Mutations in a minibinder against a glycosyl transferase family 28 domain

A tryptophan flanked by phenylalanine and methionine on one helix marked the binding site on the target, a glycosyl transferase family 28 C-terminal domain-containing protein from Actinomycetota. All structures and binding effects described here were computed, not measured.

Target sequence: MIRRRRRTRLDPDWIETLQHGTTPRGGPVHVVVTLGTDHHPFTRLVEWVDRWAGEHADQPCVIQYGTAPAPVHAEGHAVLDPTGIHDLMGRARLVVGHAGPGTILDARAAGRMPVIVPRLGHLGEVVDDHQVAFGRWMAERGQAICVEDEGALRDHLDAARADPERYATTAPDDRVPPAVSLLGDLIDGVLTR

Starting 63-residue minibinder: MSKEEIARRIRELKRILREDPDNLEALRELLDLSGEVISRFPGFSDEEFDAYAALYRYVKRRQ

Co-folded model of the target and the binder:
Amino acid sequence: MIRRRRRTRLDPDWIETLQHGTTPRGGPVHVVVTLGTDHHPFTRLVEWVDRWAGEHADQPCVIQYGTAPAPVHAEGHAVLDPTGIHDLMGRARLVVGHAGPGTILDARAAGRMPVIVPRLGHLGEVVDDHQVAFGRWMAERGQAICVEDEGALRDHLDAARADPERYATTAPDDRVPPAVSLLGDLIDGVLTR
Amino acid sequence: MSKEEIARRIRELKRILREDPDNLEALRELLDLSGEVISRFPGFSDEEFDAYAALYRYVKRRQ
Repeated sequence: MIRRRRRTRLDPDWIETLQHGTTPRGGPVHVVVTLGTDHHPFTRLVEWVDRWAGEHADQPCVIQYGTAPAPVHAEGHAVLDPTGIHDLMGRARLVVGHAGPGTILDARAAGRMPVIVPRLGHLGEVVDDHQVAFGRWMAERGQAICVEDEGALRDHLDAARADPERYATTAPDDRVPPAVSLLGDLIDGVLTR
Repeated sequence: MSKEEIARRIRELKRILREDPDNLEALRELLDLSGEVISRFPGFSDEEFDAYAALYRYVKRRQ
């Protein structure tokens, strides 16, 4: 899940080496924003949260900005170390992310109900609009809170400030072995419909 | 990858995992393909998502 970076070199060993993310701040944070691994910039989400951060200088905000322009108010990291992002999610009042299954599951494993914003294909944020339907499905199933505009996102940022435990939830029990055969059959069935 | 290519690869991973259930490389590949399918195609039930989530947590812990 590590994204490529910003270096150019002629060394063949360097071409094989992936850059690691930067280390985020310690201590509690108000919000952490993650964008997944898609190479398309998700500038819209970064700017929405960074605007809120600029209005709330006493509320620490950490934004993984990926290929978007870096935030000017929040603490920005182009890429976050995977271990670091799990710890950060556990220290955040609110996890905000794109509408991807990994982001949702990471937040819930950290005991947080995520607020997700779908990337939009027609805005060049992802290949197509598939995240809209997926995000809404996750919301209907109680797995995430799906918002589609800045106002709705701001309401949740404000709510997490007013009630810091509002987005806390019970982390799933991960001791149950996976049903690999069942999953394979179900996926094959969906793909052949 | 096309839907047909994904389906064929998943069937092969099932065979691998039937013979070697703890094959982490195969589990990781199954997880990656499953995540792409579940996010991009409609028709998954709650039970199907729960199966994917269980695999996700299992593989993530073994990283």

Each round mutated the current lead, the best binder so far, beginning with this design.

Round 1 introduced F44I in the binder's loop, where phenylalanine lay against target W137, I187 and V190. According to the structural model, binding was essentially unaffected, and the mutation was not kept. Isoleucine retained W137 and V190, and binder E48 gained a salt bridge to target R193, possibly offsetting the loss of I187.

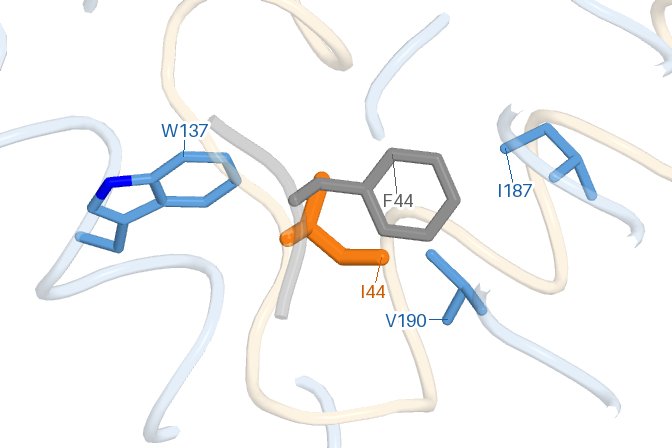
F44I beside target W137, I187 and V190, with the old side chain gray, the new one orange and target residues blue. These views use one predicted model apiece and draw its polar contacts as dashes; a bond that most other predictions lack is treated as absent in the text.

Round 2 tested P42M at a loop proline that only grazed target V190. Predicted binding was comparable to that of the current lead, which stayed in place. Methionine reached target A133, F134 and W137, but this added packing brought no evident benefit.

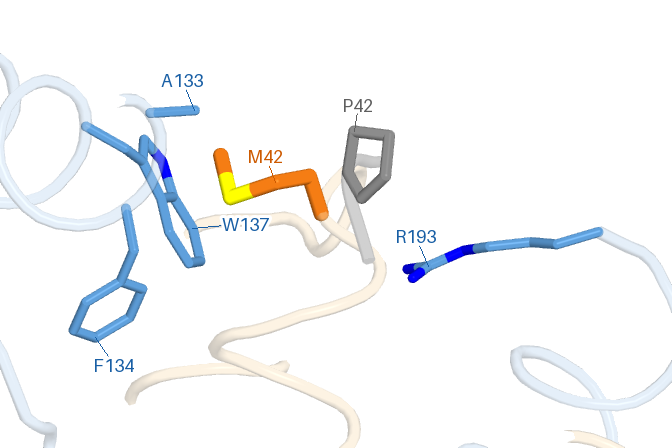
P42M with target A133, F134, W137 and R193.

Round 3 made Y52L+R57M in binder helix 3, where tyrosine rested on target P101 and L105, and arginine on target P172 and D174. The pair was predicted to weaken binding greatly and was dropped. The binder could not be placed reliably; lost aromatic packing or lost charge near D174 could have been responsible.

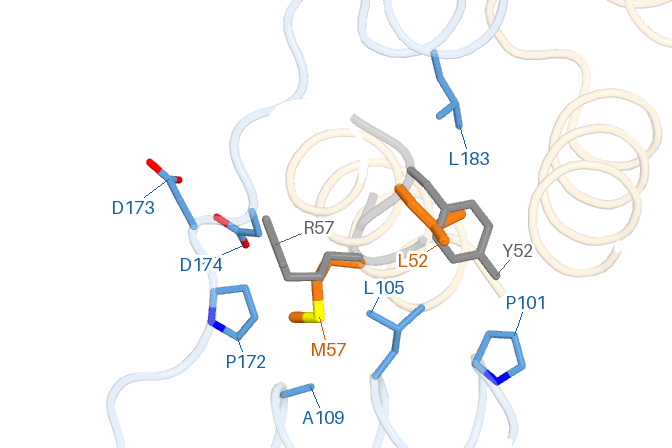
Y52L+R57M with target P101, L105, P172 and D174.

Round 4 tested R40E+Y56K. In helix 2, binder R40 formed a salt bridge with target D128 and touched H130; in helix 3, binder Y56 covered target G102, L105 and D106, hydrogen bonding to D106 and the G102 backbone. Modelling suggested far poorer binding, and neither mutation was kept. No dependable complex emerged. Repulsion from D128 and removal of the tyrosine ring were both plausible causes.

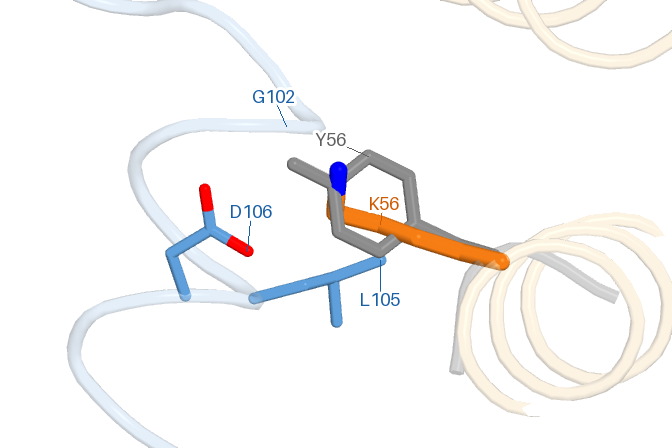
Y56K with target G102, L105 and D106.

Round 5, F41I+Y56N, replaced the same tyrosine and a loop phenylalanine touching target L191. The predicted outcome was a large loss of affinity, and the pair was discarded. Isoleucine met target V190, while asparagine kept only L105 and neighbouring helix 3 contacts shifted. Asparagine was probably too short for the tyrosine's hydrogen bonds, although F41I may also have contributed.

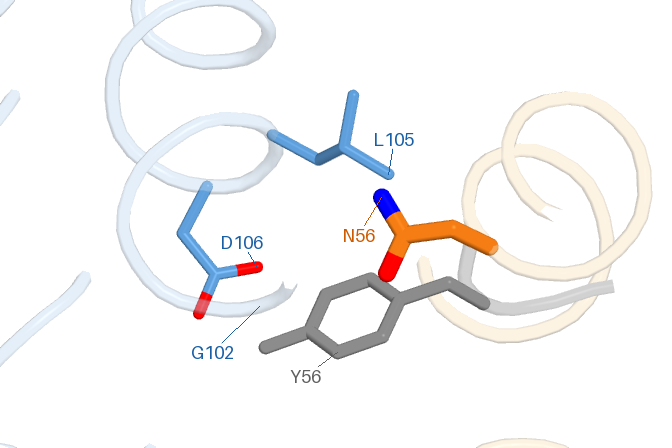
Y56N with target G102, L105 and D106.

Round 6 introduced F49Y in helix 3, where phenylalanine nestled among target L105, F134, W137 and M138. In the model, binding stayed about the same, so phenylalanine remained. Tyrosine contacted only W137 and M138, but an aromatic ring there apparently sufficed.

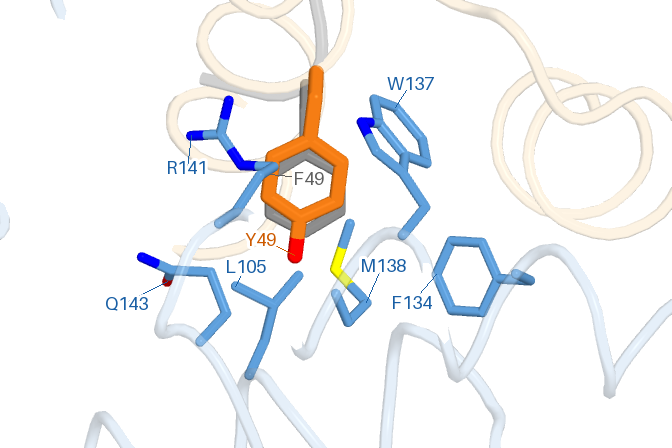
F49Y with target L105, F134, W137 and M138.

Round 7 made S45Y at a loop serine in marginal contact with target W137. Set against the current lead, the variant had inferior predicted binding and was dropped. Tyrosine packed against and hydrogen bonded to target R193, and binder E48 gained contacts with target V190 and R193. These additions did not explain the decline.

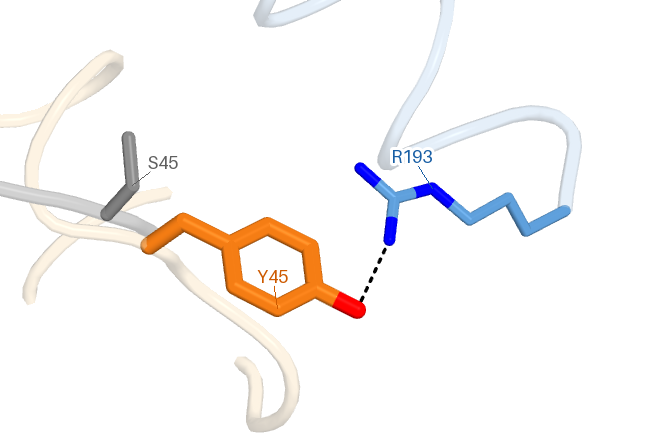
S45Y with target R193.

Round 8, A7G+F49L, changed a helix 1 alanine touching target L191 and the phenylalanine lying among target L105, F134, W137 and M138. The computed effect was to weaken binding sharply, and both were discarded. No reliable binding arrangement was found. Glycine may have destabilized the helix, or leucine may have underfilled the hydrophobic patch.

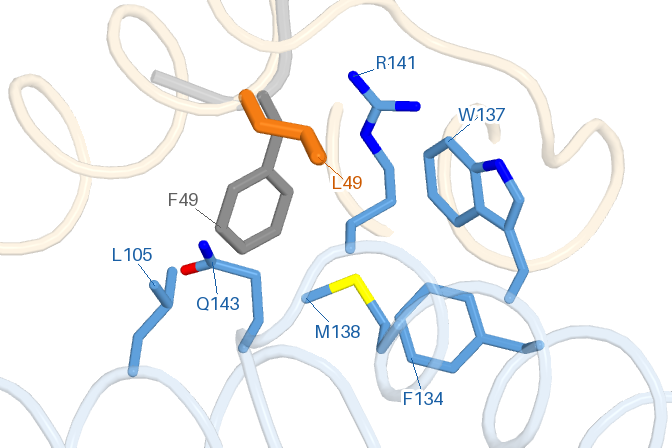
F49L with target L105, F134, W137 and M138.

Round 9 tested F44W at the loop position contacting target W137, I187 and V190. The calculation suggested roughly unchanged binding, leaving the current lead in place. Tryptophan held W137 and I187 but lost V190. Like F44I, this implied a tolerance for hydrophobic side chains of different sizes.

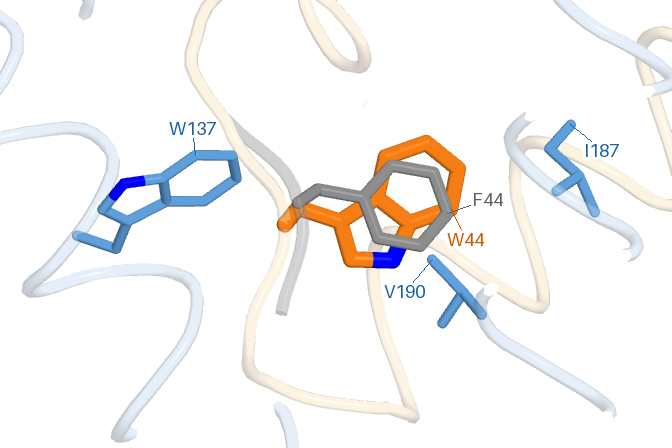
F44W with target W137, I187 and V190.

Round 10 introduced Y52W at the helix 3 ring resting on target P101 and L105. The prediction was no appreciable change in affinity, and tyrosine stayed. Tryptophan added target L183, perhaps offset by binder F44 and R61 losing their packing against target I187 and D174, respectively.

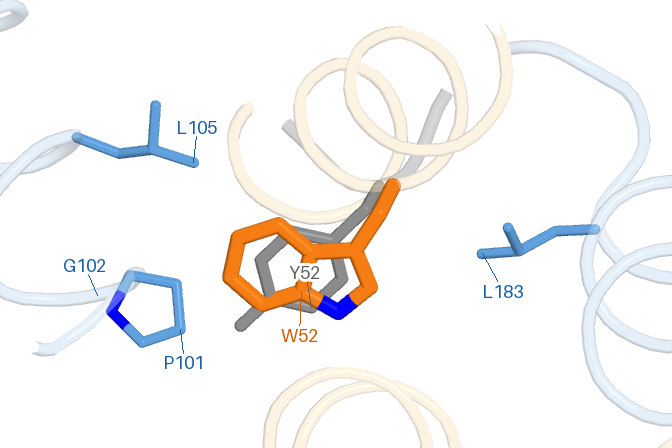
Y52W with target P101, G102, L105 and L183.

Round 11 made Y56T alone, replacing the ring that spanned target G102, L105 and D106. According to the model, binding decreased greatly, and the mutation was rejected. No trustworthy placement resulted. This isolated the tyrosine's importance: threonine, like lysine and asparagine, presumably could not supply both a broad packing surface and a hydroxyl reaching D106.

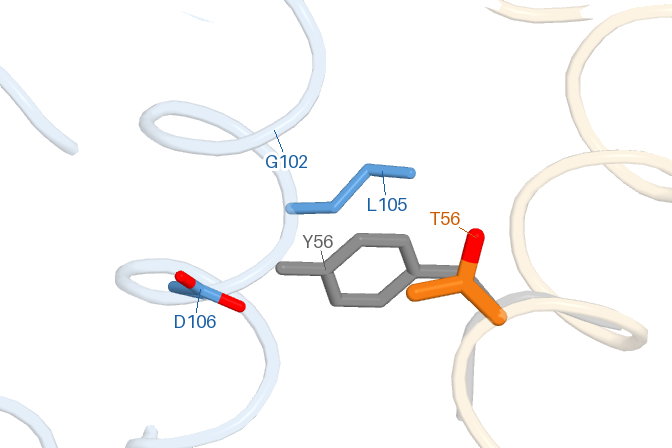
Y56T with target G102, L105 and D106.

Round 12 tested K3R in helix 1, where lysine touched target L191 and hydrogen bonded to its backbone. Predicted binding was superior, and the variant became the current lead. Arginine bonded to the backbones of both V190 and L191. Its branched guanidinium group probably suited the exposed carbonyls at the end of that target helix.

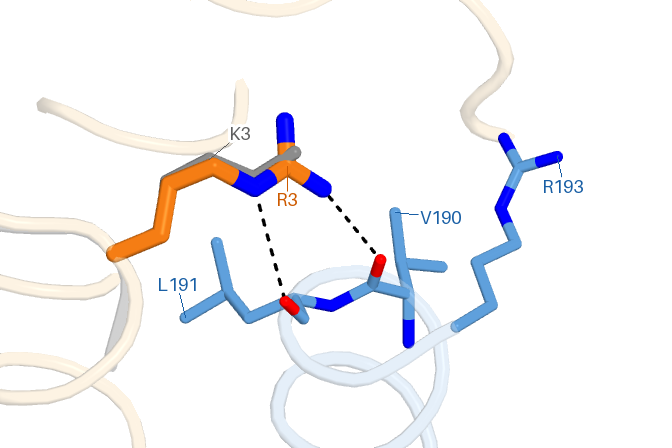
K3R with target V190, L191 and R193.

Round 13, R40Y+F49W, replaced the arginine beside target D128 and H130 and the phenylalanine among target L105, F134, W137 and M138. Together they strengthened predicted binding and were carried forward. Tyrosine packed against and hydrogen bonded to both D128 and H130. Tryptophan left W137 but added target P101 and Q143, with a hydrogen bond to the latter. Both rings plausibly helped by combining packing with polar bonding, though neither could be credited alone.

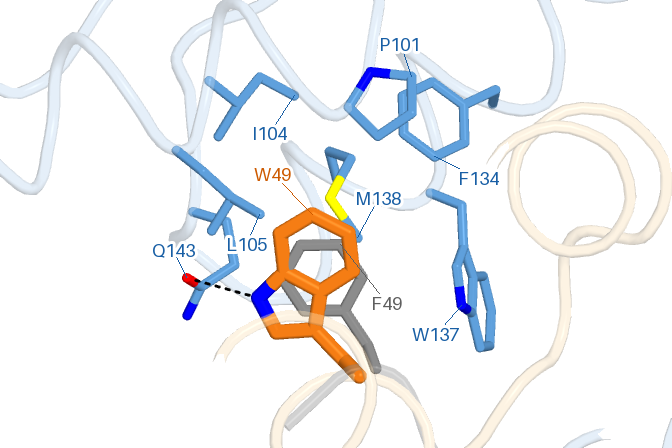
F49W with target P101, L105, F134, W137, M138 and Q143.

Round 14 made Y40L, replacing the new tyrosine at target D128 and H130. Modelling suggested poorer binding, so tyrosine was retained. Leucine touched only H130, and binder F44 lost a backbone hydrogen bond to target W137. A purely hydrophobic side chain seemed ill suited to this polar edge.

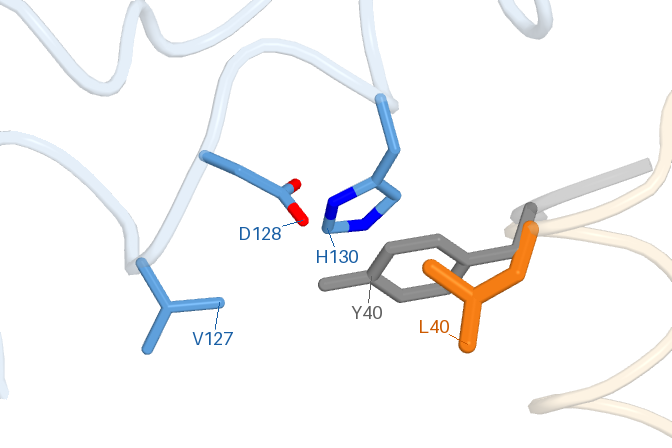
Y40L with target V127, D128 and H130.

Round 15 introduced S34N at a helix 2 serine that now only brushed target I187. Predicted affinity was about the same, and serine stayed. Asparagine met target L183, a gain perhaps cancelled by lost packing at target V180 and D174.

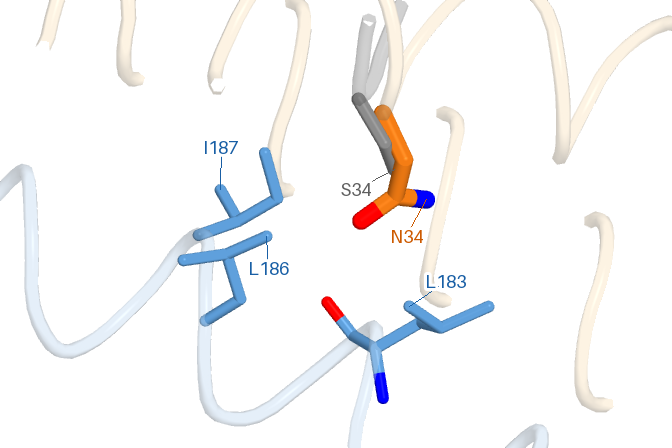
S34N with target L183, L186 and I187.

Round 16 tested I10L in helix 1, where isoleucine contacted target I187. The structural model indicated increased binding, and the mutation joined the current lead. Leucine covered target G184 as well as I187, and binder L33 also reached I187, although binder K14 lost its salt bridge to target D185, among other shifts. Leucine's different branching may have let the helices fit together better.

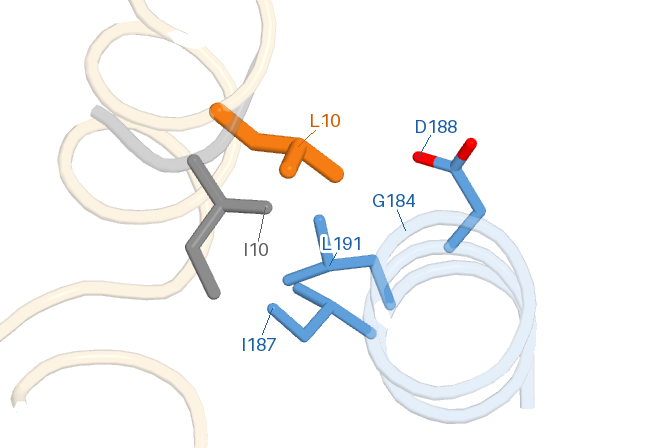
I10L with target G184, I187, D188 and L191.

Round 17 made P42N+A54S. The loop proline now lay against target A133, F134 and W137, while the helix 3 alanine skimmed target V176, P177 and P178. Computed binding was inferior to the current lead's, and the pair was dropped. Asparagine kept only W137, and serine remained peripheral. Lost nonpolar packing in the loop was a likely cause, though it was not isolated.

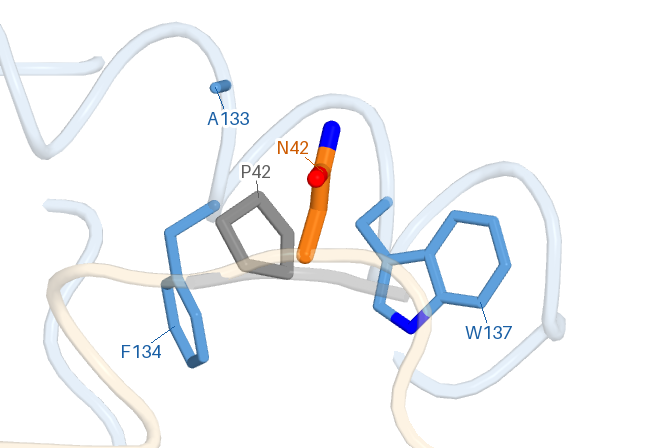
P42N with target A133, F134 and W137.

Round 18, Y40R+P42N, changed that proline along with the tyrosine bonded to target D128 and H130. The pair weakened predicted binding greatly and was not kept. Arginine merely packed against H130, asparagine lay loosely near target V190 and R193, and binder F44 lost its backbone bond to target W137. Disturbing these neighbouring positions together probably dislodged the loop.

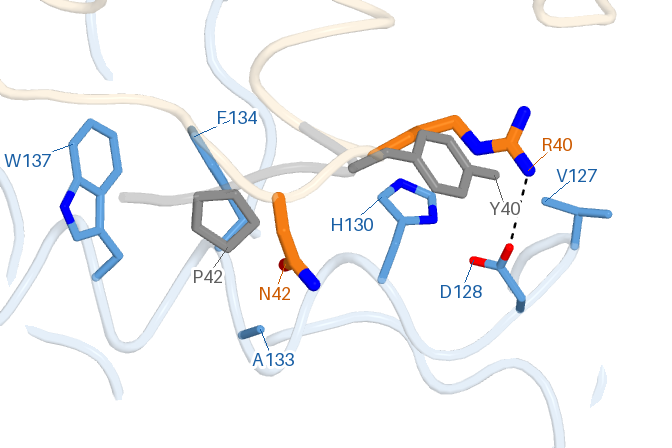
Y40R+P42N with target D128, H130, A133, F134 and W137.

The best design overall carried K3R+I10L+R40Y+F49W. It was predicted to bind far better than the starting binder, with a confidently modelled interface.

Final sequence: MSREEIARRLRELKRILREDPDNLEALRELLDLSGEVISYFPGFSDEEWDAYAALYRYVKRRQ

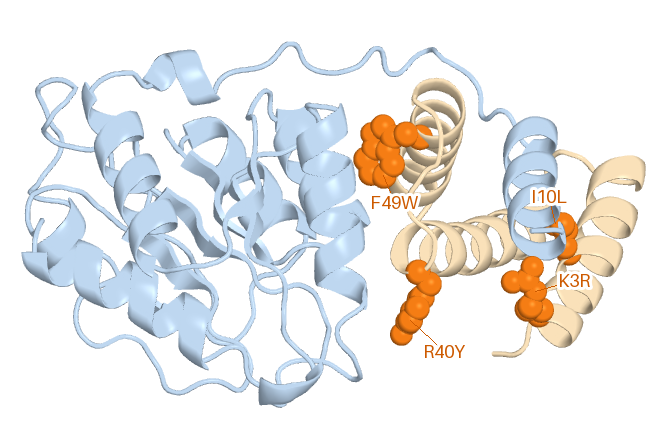
The final complex, with the target pale blue, the binder pale orange and side chains differing from the start shown as orange spheres.

The predictions favored aromatic side chains that both packed and hydrogen bonded. The clearest case was binder Y56 against target G102, L105 and D106. Binder Y40, at target D128 and H130, and binder W49, spanning the target's hydrophobic patch to Q143, were favored as a pair. Along the target's last helix, they preferred arginine at binder position 3 for the V190 and L191 backbone, and leucine at position 10 against G184 and I187.

Binder position 52 accepted tyrosine or tryptophan, position 44 several hydrophobic residues, and position 42 proline or methionine. The predictions argued against replacing Y56, or placing leucine at 40 or tyrosine at 45. Leucine at 49 or 52 and asparagine at 42 were also disfavored, though each was tested only alongside another mutation. Added contacts alone were an unreliable guide to better predicted binding.